The chemical problem posed by this site on the Pseudomonas Imm50 family immunity protein was how to cover nonpolar surface while accommodating the charges around it. Alanine, methionine, proline and tryptophan lay among arginines, lysines and acidic residues, groups that are costly to strip of water unless they find a partner.

Target sequence: MSVVRFMNPQALTAMYDEIPSFVGAEVLEVVFKQDGPSIFVRFMTKEKPLKKPSRWPSVYDVVHVQISFGAVEVLSFSKWGRGNIVLETSGFLLDGREGLRLNFENQCRLEFSYDWARVESINYGLIGEP

Starting antibody Fv: VH: QVQLVQSGAEVKKPGSSVKVSCKASGYSFNKDTFHWVRQAPGQGLEWMGEILINIDFTDYNQRFKGRVTITADESTSTAYMELSSLRSEDTAVYYCARQIDRPYYFDVIWGQGTLVTVSS VL: DIVMTQTPLSLSVTPGQPASISCRSSQSLYRKNVETSLHWYLQKPGQSPQLLIYEVSKRFSGVPDRFSGSGSGTDFTLKISRVEAEDVGVYYCMQGTYSPYTFGQGTKLEIK

Predicted complex (target, then binder):
């Protein structure tokens, strides 16, 4: 996700040093909201932070990162299914607006333009638990 | 009008601890970052650490690690900084600073400061 | 740690004249696709610091347009086009790009 300009990048850089790519992460949830319009995307990554929150256990499997995008225009969204593993993240410009393209191993594709992006939450997770 | 109100001045002995509170009002507390910054008499500003409330993450200036603990209580919208093993050189005004980062809005709001005097 | 060096450390200005304060970082504050968290604060006598300029060049709401910020990489500047009596105090630059965050030493502005 280093191709995305976050309004609050310290939420990631405080923990990860560099903004993670999320290539190989699974997208577990995409929520479209009319308010904004906005998109919320929840990534599940095995990339562990260099500095974890003290309340996290010493042993955990994954990290869940929820990112929101505001003032969006969805350009394409196809083939959403099980196992939406990020293969590629690409930034682009469309009519002066920033865009994001997510291509997945299962041939799912999500593409949209946006005005702002925000890290909404970061939590640990255990495989096999919600 | 004032969105951050800090606890009152304290006089402490060397070796003791102090805990300064910072009560926030107005906007959603849990979406902000709270910084603690100190200023010794006649000196500049020194960043002590931060708490990112929504992810419950703290980061400290290594100069203070082991002596500084930063916490927050969402139910009372209050951030805290505790400094242990106080020394005379810890005499300073301690500020909390609330970093508000929203779509189309950025601000850093400072509390009024809390004077902590460490003397024998 | 990134050292922020301000020059000058003291500045005495005739009212109505311009002022310029330099802030130099010991390493680049650039991060790809990350806004440079280089901020300018004014601490008036007996007061808490107050935000003037954020993210290098963005003026905070209510700050007069005679204040401007510029720069990139390691070199940043705060300019006051016409100094007024209310501008007295100590000016600090601060970087919030790399932890631990650090302030410049401060520049005291006085009216001559």
């Amino acid at each position: 996700m280093s191709v995305v300009r976050f309004m609050n990048p310290q939420a990631l850089t405080a923990m990860y040093d560099e903004i993670p790519s999320f290539v190989g992460a699974e997208v577990l949830e995409v929520v479209f909201k009319q308010d904004g319009p906005s998109i919320f995307v929840r990534f599940m990554t095995k990339e562990k932070p260099l500095k974890k929150p003290s309340r996290w256990p010493s042993v955990y499997d994954v990290v869940h990162v929820q990112i929101s995008f505001g003032a969006v225009e969805v350009l394409s969204f196809s083939k959403w299914g099980r196992g939406n593993i990020v293969l590629e993240t690409s930034g682009f410009l469309l009519d002066g607006r920033e865009g994001l393209r997510l291509n997945f191993e299962n041939q799912c594709r999500l593409e949209f333009s946006y005005d702002w992006a925000r890290v909404e939450s970061i939590n640990y997770g255990l495989i096999g638990e919600p | 009008q004032v969105q951050l109100v800090q606890s009152g001045a304290e006089v402490k002995k060397p070796g003791s601890s102090v805990k300064v509170s910072c009560k926030a009002s107005g906007y959603s507390f849990n979406k902000d970052t709270f910084h603690w910054v100190r200023q010794a008499p006649g000196q500049g500003l020194e960043w002590m650490g931060e708490i990112l409330i929504n992810i419950d993450f703290t980061d400290y200036n290594q100069r203070f690690k082991g002596r500084v603990t930063i916490t927050a209580d969402e139910s009372t919208s209050t951030a805290y900084m505790e400094l242990s093993s106080l020394r005379s050189e810890d005499t300073a005004v301690y500020y909390c600073a609330r970093q508000i980062d929203r779509p189309y809005y950025f601000d850093v709001i400072w509390g009024q400061g809390t004077l902590v005097t460490v003397s024998s | 740690d990134i050292v922020m060096t301000q020059t000058p450390l003291s500045l005495s200005v005739t009212p109505g004249q311009p002022a310029s304060i330099s802030c130099r970082s010991s390493q680049s504050l650039y991060r790809k696709n990350v806004e440079t968290s280089l901020h300018w604060y004014l601490q008036k006598p007996g007061q808490s610091p107050q935000l003037l300029i954020y993210e290098v060049s963005k003026r905070f709401s209510g700050v007069p347009d005679r204040f401007s910020g510029s720069g990139s990489g390691t070199d940043f500047t705060l300019k006051i086009s016409r100094v007024e009596a209310e501008d007295v105090g100590v000016y600090y630059c601060m970087q919030g790009t790399y932890s631990p965050y650090t302030f410049g030493q401060g520049t005291k502005l006085e009216i001559k």

All structures and binding changes were computed, not measured in the lab. Numbering runs sequentially along each chain and follows no antibody scheme. Binder residues are labelled heavy-chain or light-chain, and the starting design served as the first running best.

Following heavy-chain F57Y+R102Y, predicted affinity fell far below that of the running best. Heavy-chain Phe57, in CDR-H2, had rested against target Ala14, Met15, Lys51, Lys52 and Pro53. Tyrosine hydrogen-bonded to target Lys51 and the Ala14 backbone, but packed only against Ala14 and Met15. In CDR-H3, replacing heavy-chain Arg102 removed a positive charge near target Arg118 and left only glancing contacts. Lost packing may have outweighed the apparent gains, although neither substitution was tested alone.

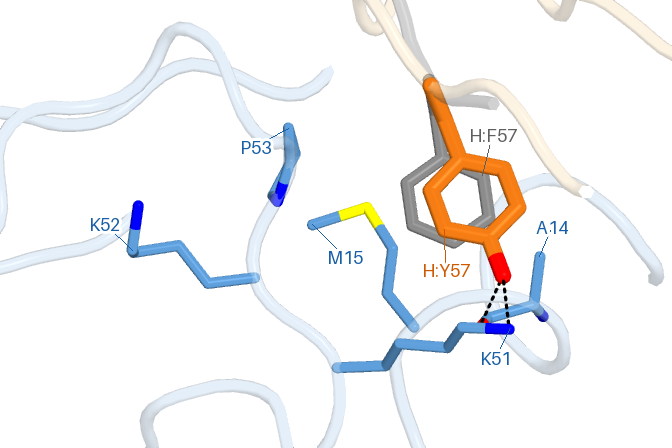
Heavy-chain F57Y beside target Ala14, Met15, Lys51 and Pro53, with the old side chain gray, the new one orange and target residues blue. Each close-up shows one of several predicted models, with close polar atoms joined by dashes; only those that persist from model to model count as bonds in the text.

The light-chain V34Y variant underperformed the running best by a wide margin in predicted binding. This CDR-L1 valine had touched target Pro9, and tyrosine also reached Thr13 and Ile19, hydrogen-bonding to the latter's backbone. Among the accompanying shifts, light-chain Arg31 gained a salt bridge to target Glu18 but lost its packing against Thr13. These mostly added contacts did not explain so large a loss.

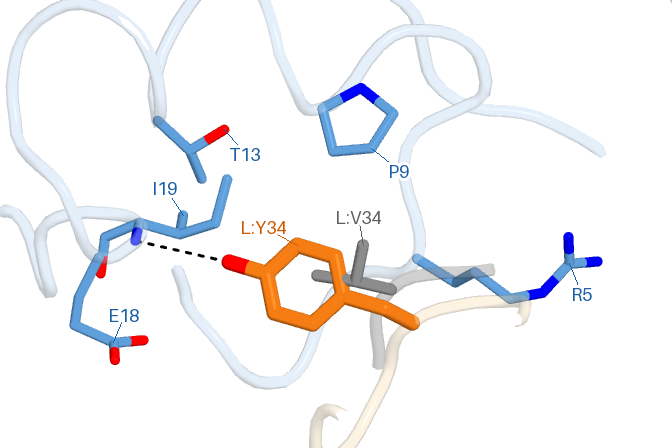
Light-chain V34Y with target Pro9, Thr13, Glu18 and Ile19.

By the model's reckoning, the light-chain S99Y variant was about as good a binder as the running best. The CDR-L3 serine had made no consistent contact, whereas tyrosine reached target Ala14. Touching that small residue apparently added little, and serine was retained.

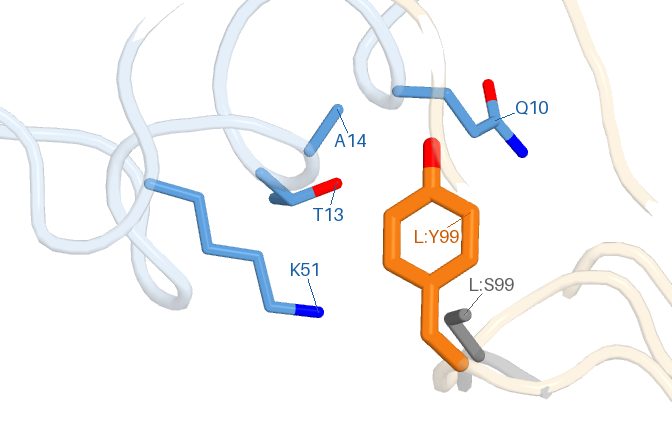
Light-chain S99Y with target Gln10, Thr13, Ala14 and Lys51.

The heavy-chain Y104V variant lost predicted affinity. The CDR-H3 tyrosine had lain against target Trp116, and valine found no lasting contact. A short, branched side chain probably could not span the distance to the indole ring.

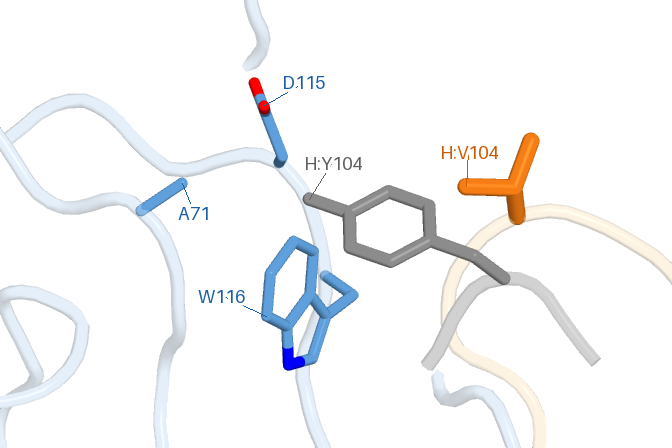
Heavy-chain Y104V with target Ala71, Asp115 and Trp116.

The heavy-chain I55G variant was expected to bind far less avidly than the running best. This CDR-H2 isoleucine had nestled among target Ala11, Met15, Ser121 and Ile122. With glycine, the complex could not be modelled reliably, so the new contacts were unknown. Removing a nonpolar side chain and loosening the loop were both plausible costs.

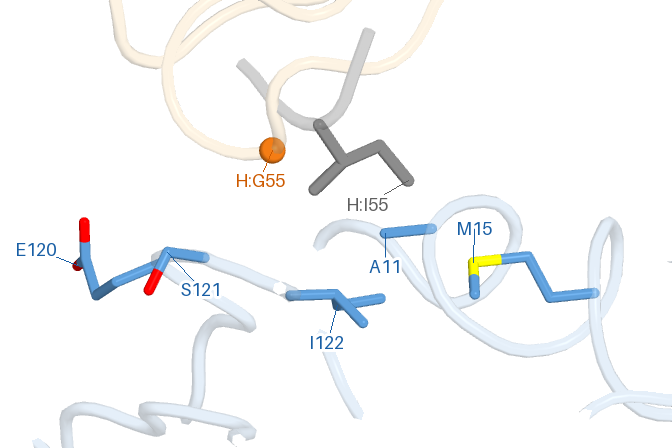
Heavy-chain I55G with target Ala11, Met15, Ser121 and Ile122.

Under heavy-chain F57Y + light-chain E35L, predicted binding was severely impaired. Light-chain Glu35, in CDR-L1, had formed a salt bridge with target Arg5, which leucine cannot do, and the heavy-chain substitution put a hydroxyl on a well-packed ring. The binder's placement became too uncertain to read contacts, and either change could have been responsible.

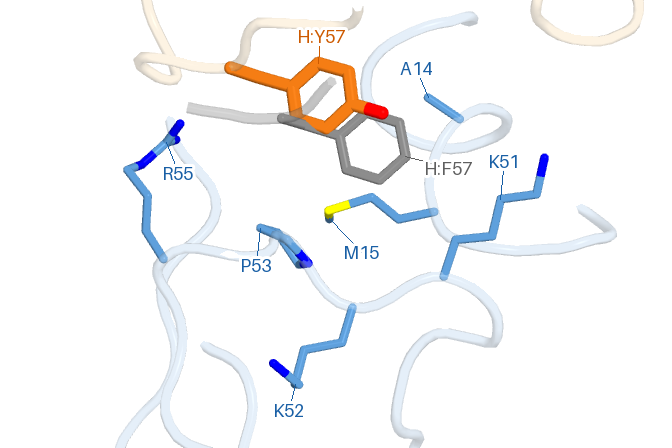
Heavy-chain F57Y with target Ala14, Met15, Lys51, Pro53 and Arg55.

Predicted affinity decreased relative to the running best following heavy-chain Q99Y+Y104H. Heavy-chain Gln99, in CDR-H3, had only grazed target Gln10, and its replacement made no persistent contact. Histidine, though aromatic, did not preserve the packing of heavy-chain Tyr104 against target Trp116. That echoed the valine result, but the pair left the cause unresolved.

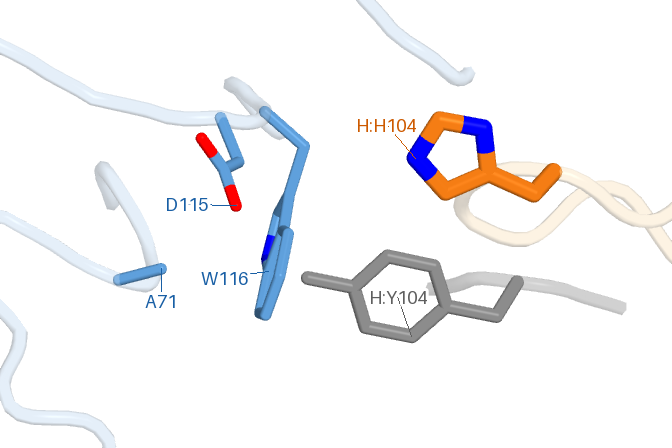
Heavy-chain Y104H with target Ala71, Asp115 and Trp116.

The light-chain S99F variant's modelled binding paralleled that of the running best. Where serine had lacked a regular partner, phenylalanine merely brushed target Lys51. This position seemed to offer an aromatic ring little useful surface, and the substitution was not kept.

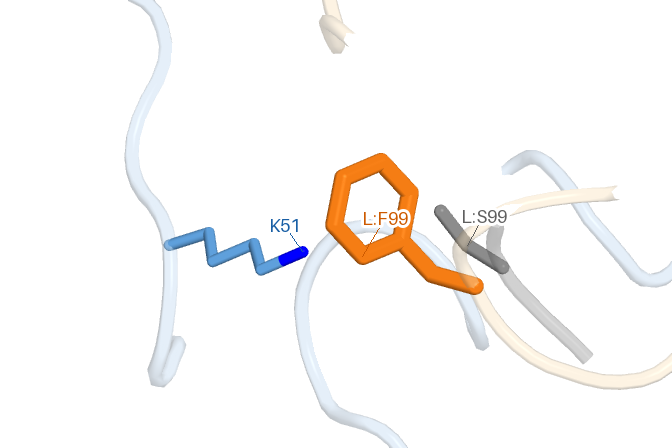
Light-chain S99F with target Lys51.

The heavy-chain F57E + light-chain R31K variant was, by the model's reckoning, a much weaker binder than the running best. Light-chain Arg31, in CDR-L1, had leaned on target Thr13 and hydrogen-bonded to the Asp17 backbone. Lysine kept the charge without the guanidinium group, while glutamate replaced the heavy-chain ring that had covered target Ala14 and Met15. No dependable arrangement emerged, so the nearby target lysines apparently did not make the added acid enough to offset these changes.

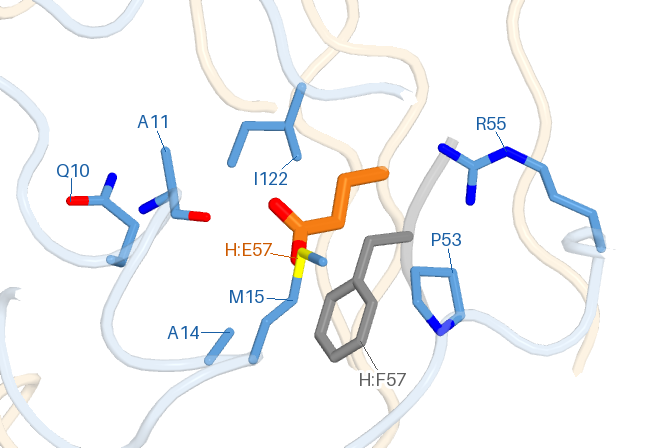
Heavy-chain F57E with target Ala14, Met15, Pro53 and Arg55.

The heavy-chain K31E+D101Y variant roughly kept its predicted affinity. Heavy-chain Lys31 in CDR-H1 and Asp101 in CDR-H3 had both hydrogen-bonded through their backbones to target Arg118. The new glutamate scarcely met that arginine, while the tyrosine kept the backbone bond and added packing against target Met7. The effects may have been small or may have cancelled, and the starting design remained the running best.

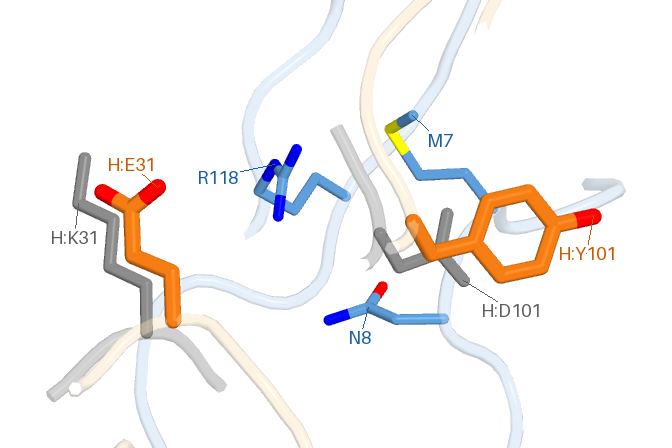
Heavy-chain K31E+D101Y with target Met7, Asn8 and Arg118.

The heavy-chain F57Y + light-chain E35P variant was predicted to bind less avidly than the running best. Tyrosine hydrogen-bonded to the target Ala14 backbone and stayed against Ala14, Met15 and Pro53, but no longer against Lys51 or Lys52. Proline traded the salt bridge with target Arg5 for contact with Pro9. Either loss could have mattered.

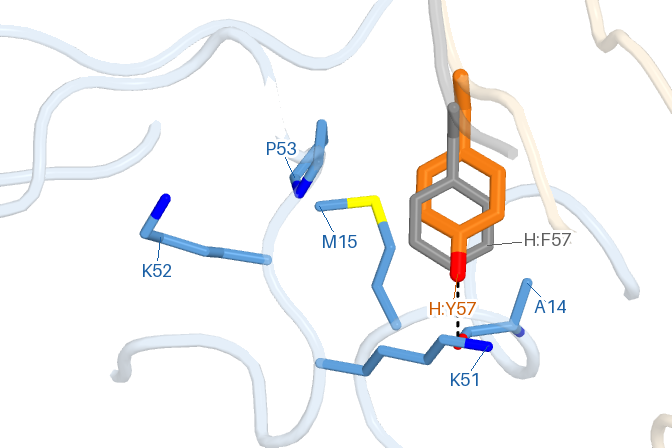
Heavy-chain F57Y with target Ala14, Met15, Lys51, Lys52 and Pro53.

Computed binding was greatly impaired under heavy-chain F57Y + light-chain N33I. Light-chain Asn33, in CDR-L1, had hydrogen-bonded to the backbone of target Ser2, something an isoleucine side chain cannot do. No trustworthy picture of the new interface was obtained. Suspicion fell on heavy-chain F57Y as a recurring feature of weaker variants, although it had never been isolated.

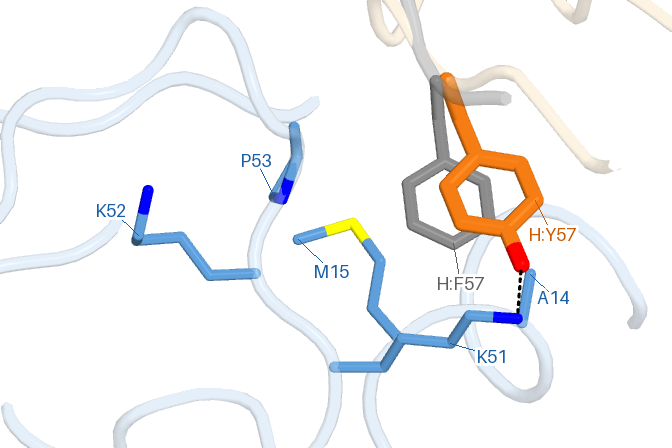
Heavy-chain F57Y near target Ala14, Met15 and Lys51 through Pro53.

Following light-chain E35D, predicted affinity increased, and this variant became the running best. Aspartate, one methylene shorter than glutamate, preserved both the packing and the salt bridge with target Arg5. Nearby, light-chain Arg31 gained a salt bridge to target Glu18. The shorter acid may have let CDR-L1 settle more favorably, though that same new bridge had not rescued light-chain V34Y.

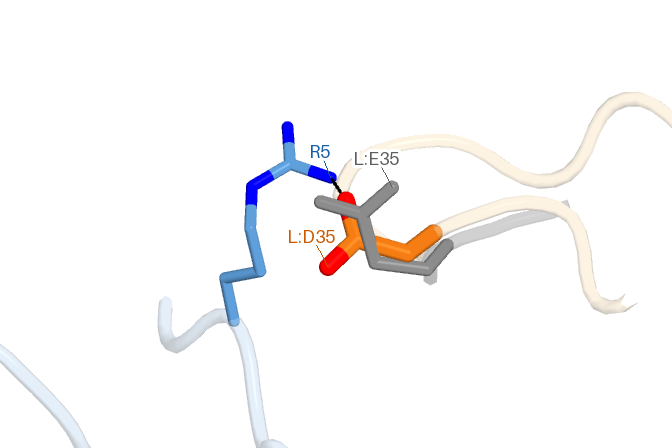
Light-chain E35D with target Arg5.

The heavy-chain Y104T variant underperformed this new running best in predicted binding. Here the tyrosine had both packed against target Trp116 and hydrogen-bonded to Asp115. Threonine did neither, and the bridge from light-chain Arg31 to target Glu18 also disappeared. A hydroxyl without the ring's reach was apparently no substitute.

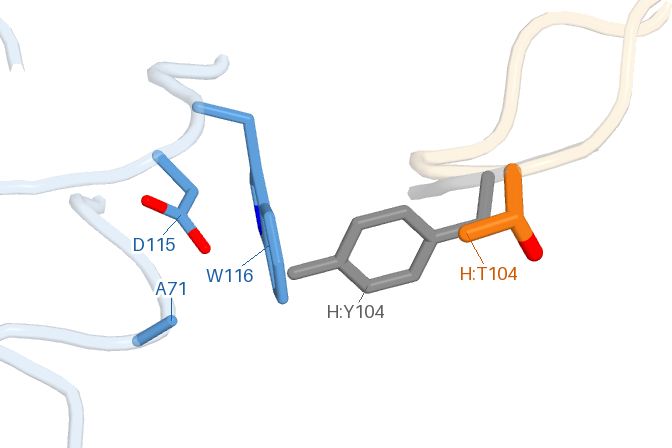
Heavy-chain Y104T with target Ala71, Asp115 and Trp116.

The model reckoned the heavy-chain D101E variant a stronger binder than the running best. Glutamate kept the backbone hydrogen bond to target Arg118 and newly reached Asn8, while heavy-chain Tyr104 added packing against target Asp115. Extra reach with the charge conserved may have helped, since the bulky, neutral tyrosine had brought no net gain in its earlier pairing. The substitution was carried forward with light-chain E35D.

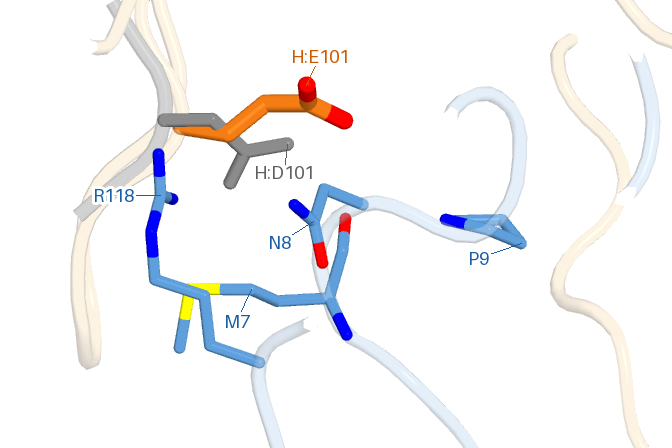
Heavy-chain D101E with target Met7, Asn8, Pro9 and Arg118.

The heavy-chain L52I+N54Y variant gained predicted affinity over the running best and was kept. In CDR-H2, isoleucine touched target Gln10 where leucine had touched Ala11. Tyrosine gave up the asparagine's hydrogen bond to the target Glu120 backbone, but covered Ala11 and hydrogen-bonded to Asn8. Heavy-chain Lys31 gained a salt bridge to target Glu120 while approaching the like charge of Arg118, and heavy-chain Glu101 lost its backbone bond to that arginine. Better coverage of the target helix plausibly paid for these costs, though neither substitution could be credited alone.

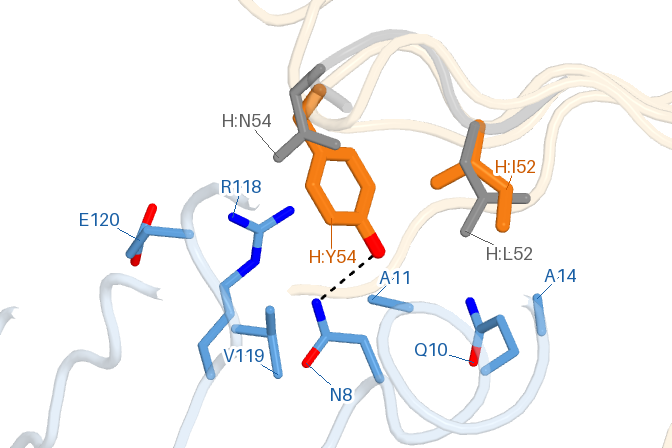
Heavy-chain L52I+N54Y with target Asn8, Gln10, Ala11, Arg118 and Glu120.

The best design overall thus combined light-chain E35D with heavy-chain L52I+N54Y+D101E. It was predicted to bind far better than the starting design, and its interface was modelled with confidence.

Final sequence: VH: QVQLVQSGAEVKKPGSSVKVSCKASGYSFNKDTFHWVRQAPGQGLEWMGEIIIYIDFTDYNQRFKGRVTITADESTSTAYMELSSLRSEDTAVYYCARQIERPYYFDVIWGQGTLVTVSS VL: DIVMTQTPLSLSVTPGQPASISCRSSQSLYRKNVDTSLHWYLQKPGQSPQLLIYEVSKRFSGVPDRFSGSGSGTDFTLKISRVEAEDVGVYYCMQGTYSPYTFGQGTKLEIK

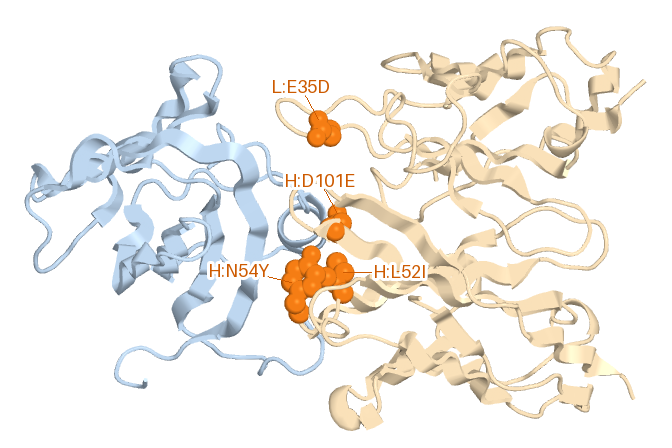
The whole final complex, with the target pale blue, the binder pale orange and side chains that differ from the start as orange spheres.

For this target, the predictions favored nonpolar and aromatic anchors: heavy-chain Ile55 and Phe57 over the target helix bearing Ala11, Ala14 and Met15, and heavy-chain Tyr104, beside Pro103, against target Trp116. They also favored heavy-chain Ile52 and Tyr54 as a pair, and acids of the appropriate length, with aspartate at light-chain position 35 facing target Arg5 and glutamate at heavy-chain position 101 reaching target Asn8 and Gln10. Salt bridges joined heavy-chain Asp56 and Asp59 to target Arg55 and Lys51, and light-chain Arg31 to target Asp17 and Glu18, although their individual worth was untested.

The predictions argued against removing the heavy-chain Ile55 side chain, shrinking heavy-chain Tyr104 or enlarging light-chain Val34 to tyrosine. On the weaker evidence of paired substitutions, they also disfavored replacing heavy-chain Phe57 or losing the acid opposite target Arg5. Aromatic rings at light-chain position 99 made little difference, and extra contacts alone were a poor guide to better predicted binding.